Designing a minibinder for GDP-mannose pyrophosphatase

The target is GDP-mannose pyrophosphatase from an Acidobacteriota bacterium.

Target sequence: MNDDAKKVFEGKHLLVLERDGWQFAERTKGKSAVVVLAVTGDDRILFVEQFRRPVNARVIDFPAGLVGDEEGHDDPAETAKKELLEETGYACDRVERLTSGPTSPGITSETVAFYAASGLEQRGSGGGVGGEDITVHRIPRNAVHDWLKRKNGEGVMIDVKVWAGLWWLKSV

Starting binder sequence: MSPLQRKIVRVLAEVVEEGRREGLSPSETEALAADAIDDNAGNALDDAEVTELYREVEAMMAR

Predicted structure:
Amino acid sequence: MNDDAKKVFEGKHLLVLERDGWQFAERTKGKSAVVVLAVTGDDRILFVEQFRRPVNARVIDFPAGLVGDEEGHDDPAETAKKELLEETGYACDRVERLTSGPTSPGITSETVAFYAASGLEQRGSGGGVGGEDITVHRIPRNAVHDWLKRKNGEGVMIDVKVWAGLWWLKSV
Amino acid sequence: MSPLQRKIVRVLAEVVEEGRREGLSPSETEALAADAIDDNAGNALDDAEVTELYREVEAMMAR
Repeated sequence: MNDDAKKVFEGKHLLVLERDGWQFAERTKGKSAVVVLAVTGDDRILFVEQFRRPVNARVIDFPAGLVGDEEGHDDPAETAKKELLEETGYACDRVERLTSGPTSPGITSETVAFYAASGLEQRGSGGGVGGEDITVHRIPRNAVHDWLKRKNGEGVMIDVKVWAGLWWLKSV
Repeated sequence: MSPLQRKIVRVLAEVVEEGRREGLSPSETEALAADAIDDNAGNALDDAEVTELYREVEAMMAR
């Protein structure tokens, strides 16, 4: 794969690029993402909920963040630990990379890497940084499916990465 | 148990009774309980306090 796509538009936060006649979006910084699968010692799965402007709705997702959106901080594993702590208040001893893939390859070059966190220790309440308003959910594994159905019935959207990550959590 | 936890325990007792009356499965009742905990606590409770609440739900369901 080469990186000679040409810029069609450059905004403050987004680029539009063209490769072989196809237009797609890319962030000006933080071009890839990490997602963190984190389970407490008593088998509760960590989710986050926040309002997402592109879909104009509250969305449930795993803790997540952008890689390389700050100078000198472009290690995906380090980003995973940092975002878990900031968003949920949990530190972890280790993260292990599980898989990666595109999020919406028909319109964006974004990729996401999935990490499993271990050795969780709560250090704070979470909720994000800056203007983020993140609700932390700690859901018993056996209740997750019914809980997600309830939230979806209430109008909260479930990020499709949640279903992919839950598949991985069935194997652990 | 904190005053907030005790308030939430009273809500959870109502949730479990409703689940019993409606014939909900354990997972359905725990999903309702999870929603009630988050609605009433937000991010205000720590992990140990939330664990205590889920243990109370389990005890209530076992009665």

All structures and binding effects described here come from prediction, and none has been measured.

1. What happens with S27→Q, in the binder's second helix? Result: Predicted binding is much weaker. Serine hydrogen-bonds to target D146, whereas with glutamine the model cannot place the binder reliably. The longer side chain may not fit where the small hydroxyl does. The starting design remains the running best.

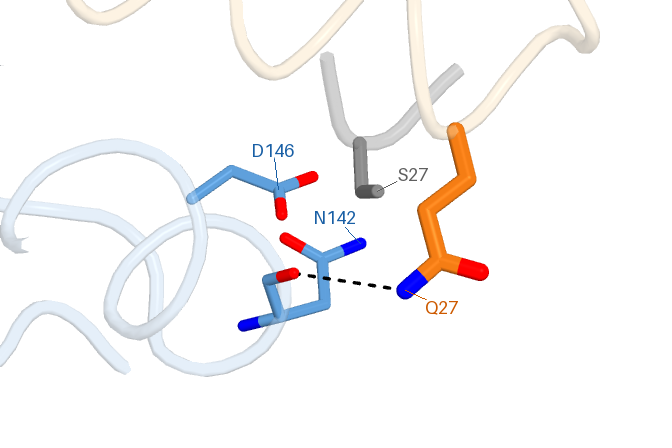
S27→Q beside target N142 and D146, with the old side chain in gray, the new one in orange and target residues in blue. Only one of the repeated predictions is pictured each time, with dashes for its possible hydrogen bonds; the description keeps to bonds found in a majority of the models.

2. How does the design fare with V50→L, in the binder's third helix? Result: It is predicted to bind more tightly. Valine rests against target R138, while leucine reaches both R138 and R44. Its extra carbon probably helps it cover the nonpolar stems of these arginines. Elsewhere, binder E28 gains packing against target D146. This design becomes the running best.

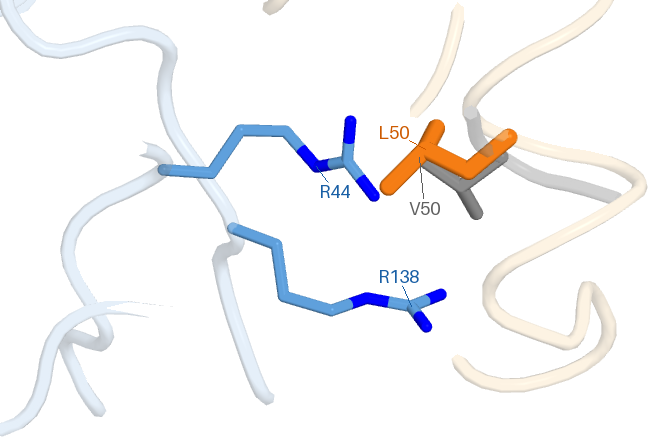
V50→L with target R44 and R138.

3. What does S27→A do in the binder's second helix? Result: Predicted binding is weaker. Alanine has no hydroxyl to bond with target D146, and it only grazes that residue, N142 and A143. Taken with the glutamine design, this suggests that the position suits a side chain both small and polar. S27 stays.

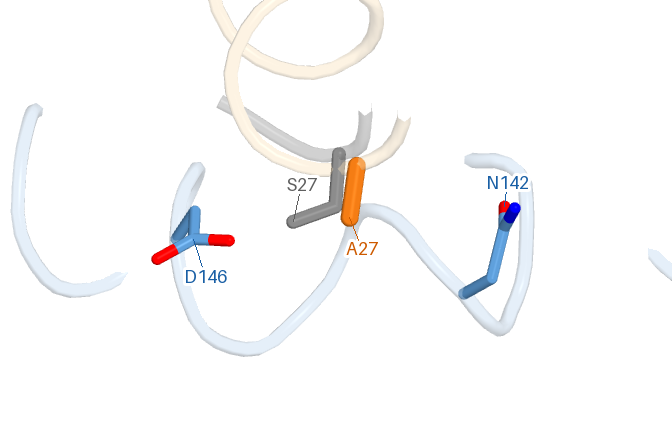
S27→A near target N142 and D146.

4. What follows from D47→Q, in the binder's third helix? Result: The design is predicted to bind more weakly. In the running best, aspartate forms a salt bridge with target R138 and lies against Y90 and Q122. Glutamine keeps the hydrogen bond to target Y90 and the backbone bond to Q122, and adds contact with T40 and a hydrogen bond to D42. These gains apparently do not repay the lost salt bridge and packing, so D47 is retained.

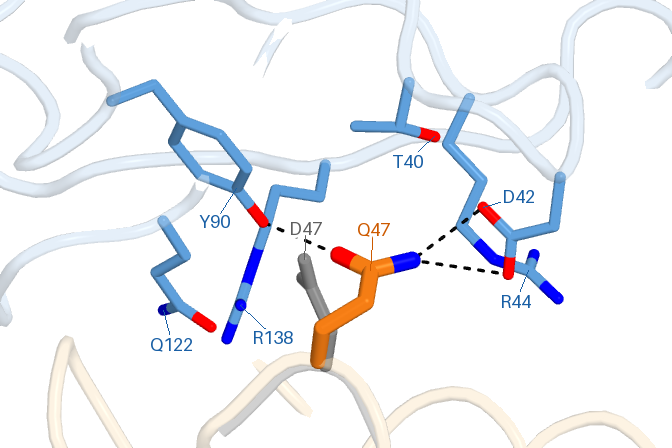
D47→Q among target T40, D42, R44, Y90, Q122 and R138.

5. What is the effect of L45→A, in the loop between the binder's second and third helices? Result: Binding is far less likely, by the model. L45 hydrogen-bonds to target R138 through its backbone, and the alanine design has no dependable bound arrangement. Alanine has the same backbone, so that contact does not explain the loss. The leucine side chain may help shape the loop, and it stays.

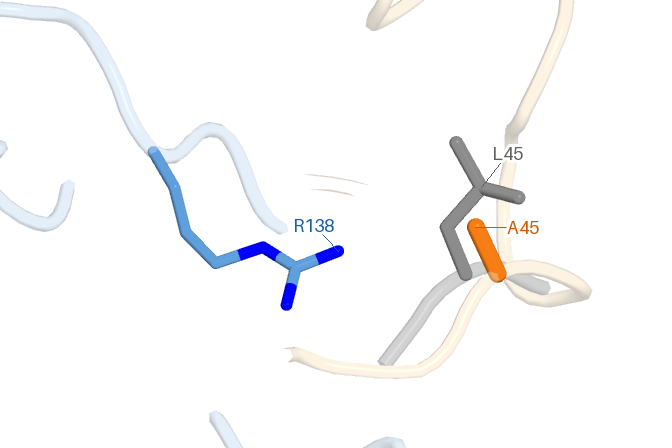
L45→A laid onto the earlier design's pose, with target R138.

6. How does Y54→V, in the binder's third helix, affect the design? Result: Predicted binding is much weaker. Tyrosine lies against target R44 and P140, while valine leaves the binder's placement uncertain. A broad ring can cover an arginine and a proline, and valine is probably too short to do so. The change is dropped.

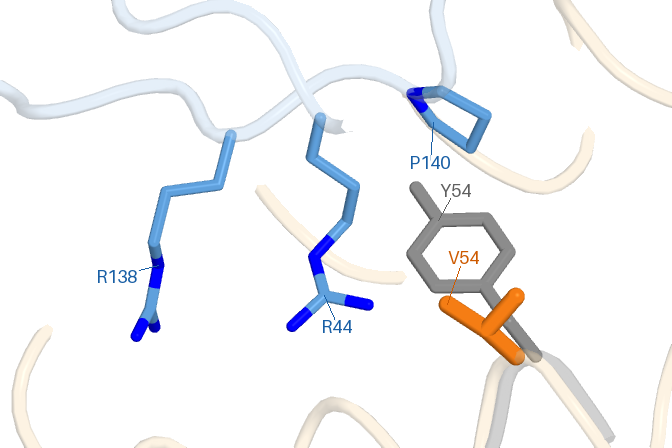
Y54→V overlaid on the earlier design's pose, with target R44, R138 and P140.

7. What happens with L50→I, in the binder's third helix? Result: The design is predicted to bind far more weakly. Leucine touches target R44 and R138, but isoleucine touches only R44. The two are alike in size and nonpolar character, so shape is the likely cause: isoleucine branches closer to the backbone. L50 stays.

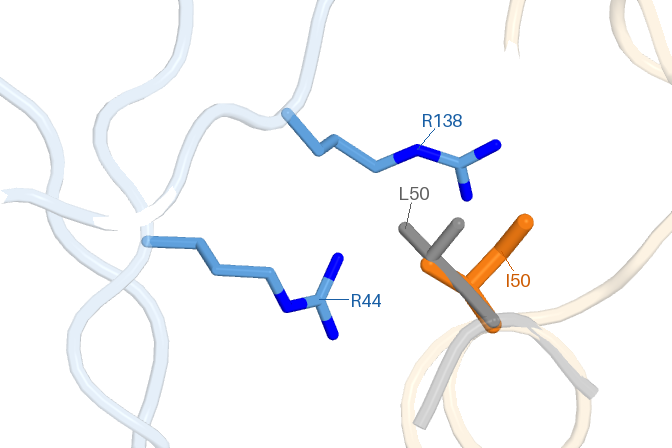
L50→I with target R44 and R138.

8. What does reversing a charge with E28→K do in the binder's second helix? Result: Predicted binding is weaker. Glutamate sits against target D146 despite their shared negative charge, and makes a backbone hydrogen bond to it. Lysine keeps the packing and removes the like-charge pairing, but the hydrogen bond disappears. That loss may outweigh any electrostatic relief, and E28 is kept.

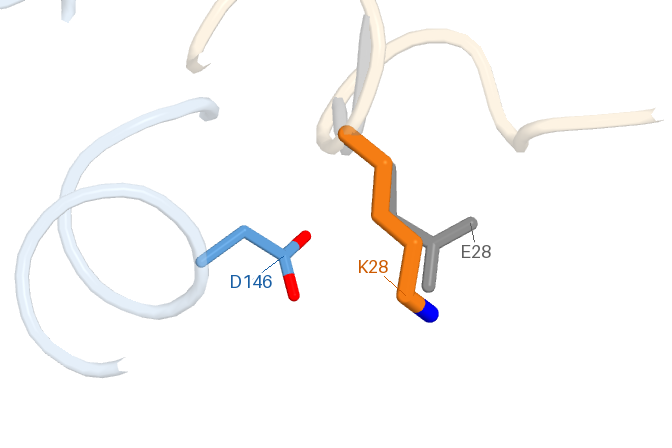
E28→K beside target D146.

9. How does the design respond to A31→Q, in the binder's second helix? Result: It is much less likely to bind, by the model. Alanine nestles against target D146 and W147, and with glutamine no convincing complex emerges. The helix probably approaches too closely here to admit much more than a methyl group. A31 stays.

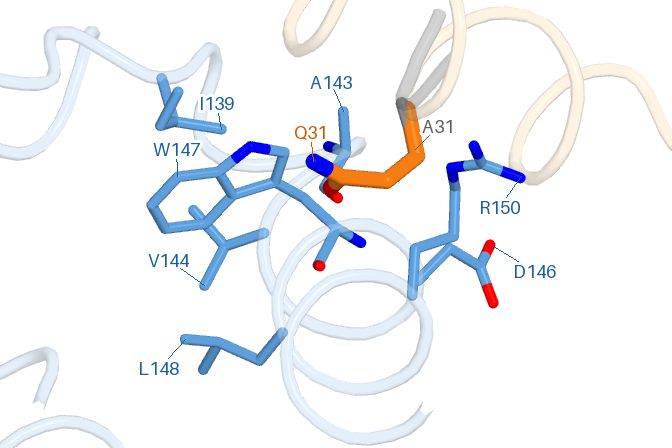
A31→Q laid onto the earlier design's pose, among target I139, A143, V144, D146, W147, L148 and R150.

10. What comes of D35→T, further along the same binder helix? Result: Predicted binding is about the same. Aspartate hydrogen-bonds to target W147 and forms a salt bridge with R150, but sits near the negative E154. Threonine simply rests against W147. Elsewhere, binder D38 gains packing on target I139, binder D39 a salt bridge to target K151, and binder G42 a backbone hydrogen bond to target R138. Meanwhile, target D146 loses its hydrogen bond with binder S27 and its packing and like-charge pairing with binder E28. The gains and losses seem to cancel, and the running best keeps D35.

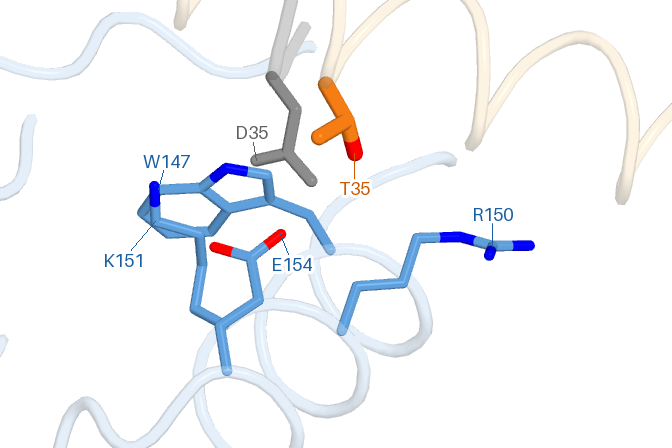
D35→T with target W147, R150, K151 and E154.

11. What does S27→Q do now that the binder carries L50? Result: Predicted binding is again much weaker. Serine's hydrogen bond to target D146 gives way to a complex that the model cannot settle. Leucine in the third helix evidently does not offset what may be a poor fit in the second, so S27 stays.

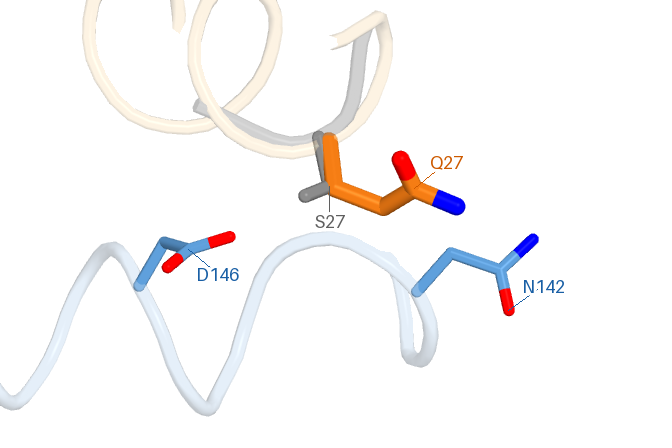
S27→Q with target N142 and D146.

12. What is the effect of E30→I, in the binder's second helix? Result: Predicted binding is stronger. Both side chains lie against target P140 and A143, so the contacts alone do not explain the gain. Those partners are nonpolar, however, and isoleucine plausibly covers them without the cost of drawing a charge out of water. I30 joins L50 in the running best.

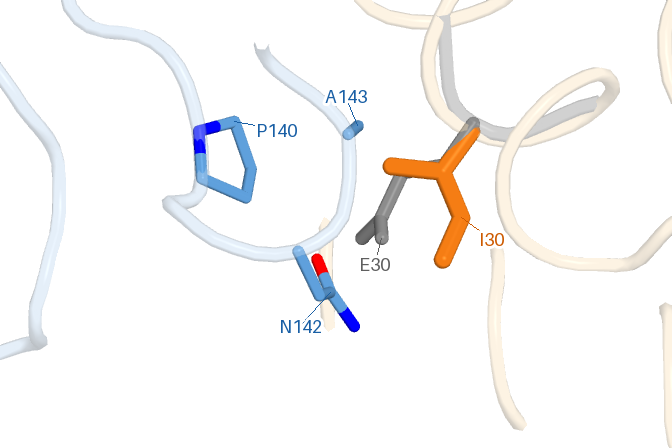
E30→I near target P140, N142 and A143.

13. How does the design fare with N43→M, in the binder's loop? Result: It is predicted to bind more tightly. Asparagine touches target S125 and V136 and hydrogen-bonds to their backbone. Methionine gives up those bonds, keeps the packing and extends it to target R138. Binder G42 also gains a backbone hydrogen bond to R138, while binder D38 loses its packing against target H137. A long, flexible, nonpolar side chain seems to suit this patch, and M43 is carried forward.

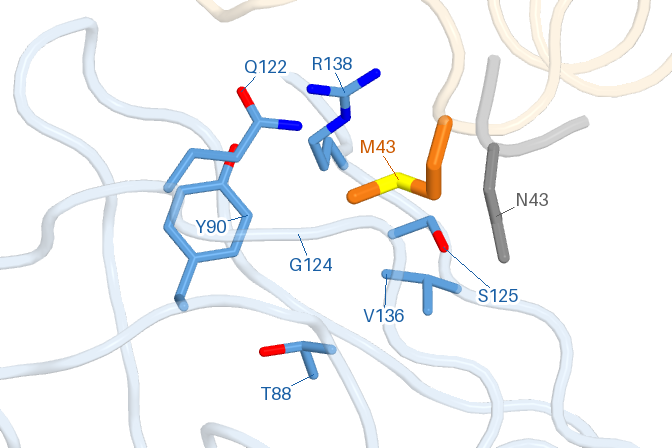
N43→M among target T88, Y90, Q122, G124, S125, V136 and R138.

14. What follows from T51→K, in the binder's third helix? Result: Binding is far less likely, by the model. Threonine hydrogen-bonds to target D42 and R44 and rests against D42, while lysine keeps only the packing. Binder D47 gains packing on target Q122, but binder G42 loses its bond to target R138. The lost hydrogen bonds probably matter, and a positive charge near R44 may add to the cost. T51 stays.

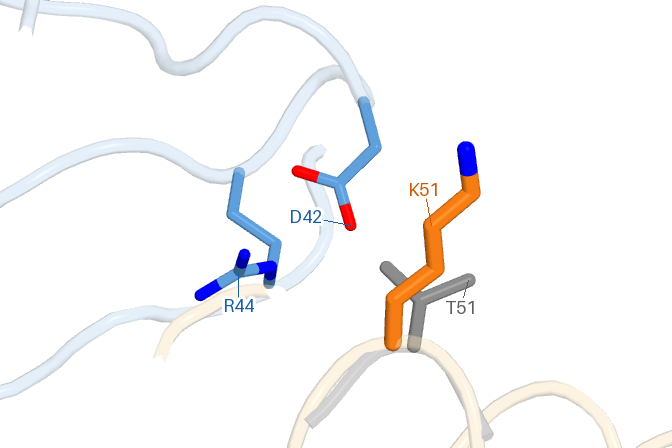
T51→K with target D42 and R44.

15. What happens with D38→E, in the binder's second helix? Result: Predicted binding is much weaker. Aspartate hydrogen-bonds to target H137. Glutamate, one carbon longer, loses that bond and lies near the negative target E121, and binder G42 no longer bonds to target R138. The extra length appears to trade a partner for a repulsion, so D38 is kept.

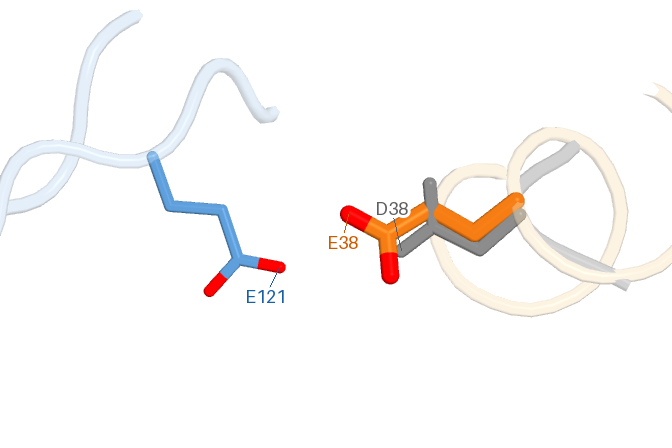
D38→E near target E121, with the old binder laid onto the new pose.

16. What does L50→P do in the binder's third helix? Result: The design is much less likely to bind, by the model. Leucine covers target R44 and R138, whereas the proline design cannot be positioned with any certainty. Proline lacks both leucine's reach and a backbone amide hydrogen, so it may distort the helix as well as lose the packing. The change is dropped.

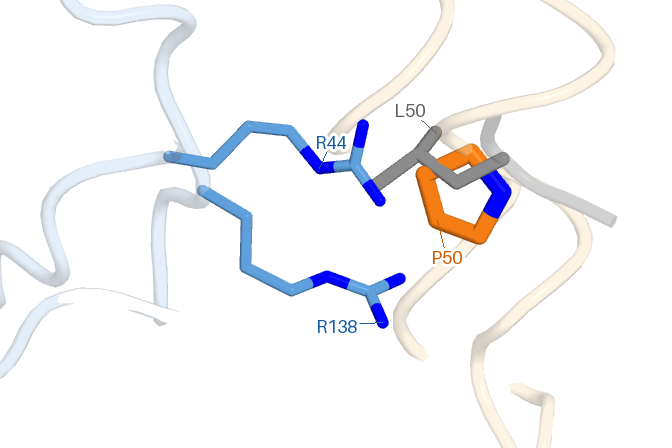
L50→P overlaid on the earlier design's pose, with target R44 and R138.

17. How does the design respond to L50→T, at the same binder position? Result: It is predicted to bind far more weakly. Threonine keeps leucine's contact with target R44 but not with R138, which also loses its bond to binder G42. Like valine and isoleucine, threonine branches near the backbone, which may be why none of them spans both arginines. L50 stays.

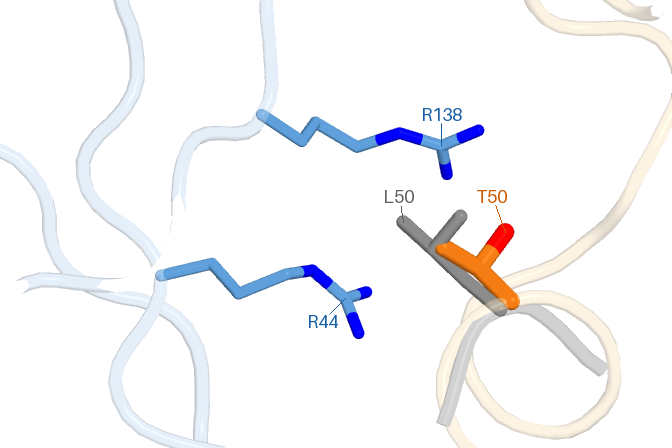
L50→T with target R44 and R138.

The best design overall is design 13, which carries V50→L, E30→I and N43→M. Its predicted binding is much stronger than that of the starting design, and its interface is modelled with confidence.

Final binder sequence: MSPLQRKIVRVLAEVVEEGRREGLSPSETIALAADAIDDNAGMALDDAELTELYREVEAMMAR

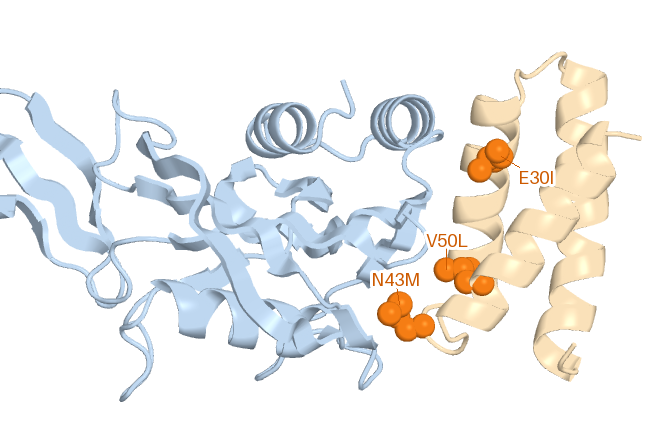
The whole final complex, with the target in pale blue, the binder in pale orange and the side chains changed by E30→I, N43→M and V50→L as orange spheres.

Along the binder's second helix, the predictions favor a small hydrogen-bonding serine at 27 for target D146, a nonpolar isoleucine at 30 for target P140 and A143, and a compact alanine at 31 against target D146 and W147. They prefer glutamate to lysine at 28, and the short aspartate at 38 for target H137. Position 35 accepts aspartate or threonine about equally.

In the binder's loop and third helix, the predictions favor side chains that surround target R44 and R138. Methionine at 43 reaches R138, leucine at 50 spans both arginines, and tyrosine at 54 covers R44 and P140. Aspartate at 47 supplies a salt bridge to R138, and threonine at 51 hydrogen-bonds to target D42 and R44. Leucine is also preferred at 45, perhaps to support the loop.

The predictions argue against lengthening binder residues 27, 31 or 38, shrinking 45 or 54, removing the charge at 47, placing lysine at 51, or putting proline or a side chain branched near the backbone at 50.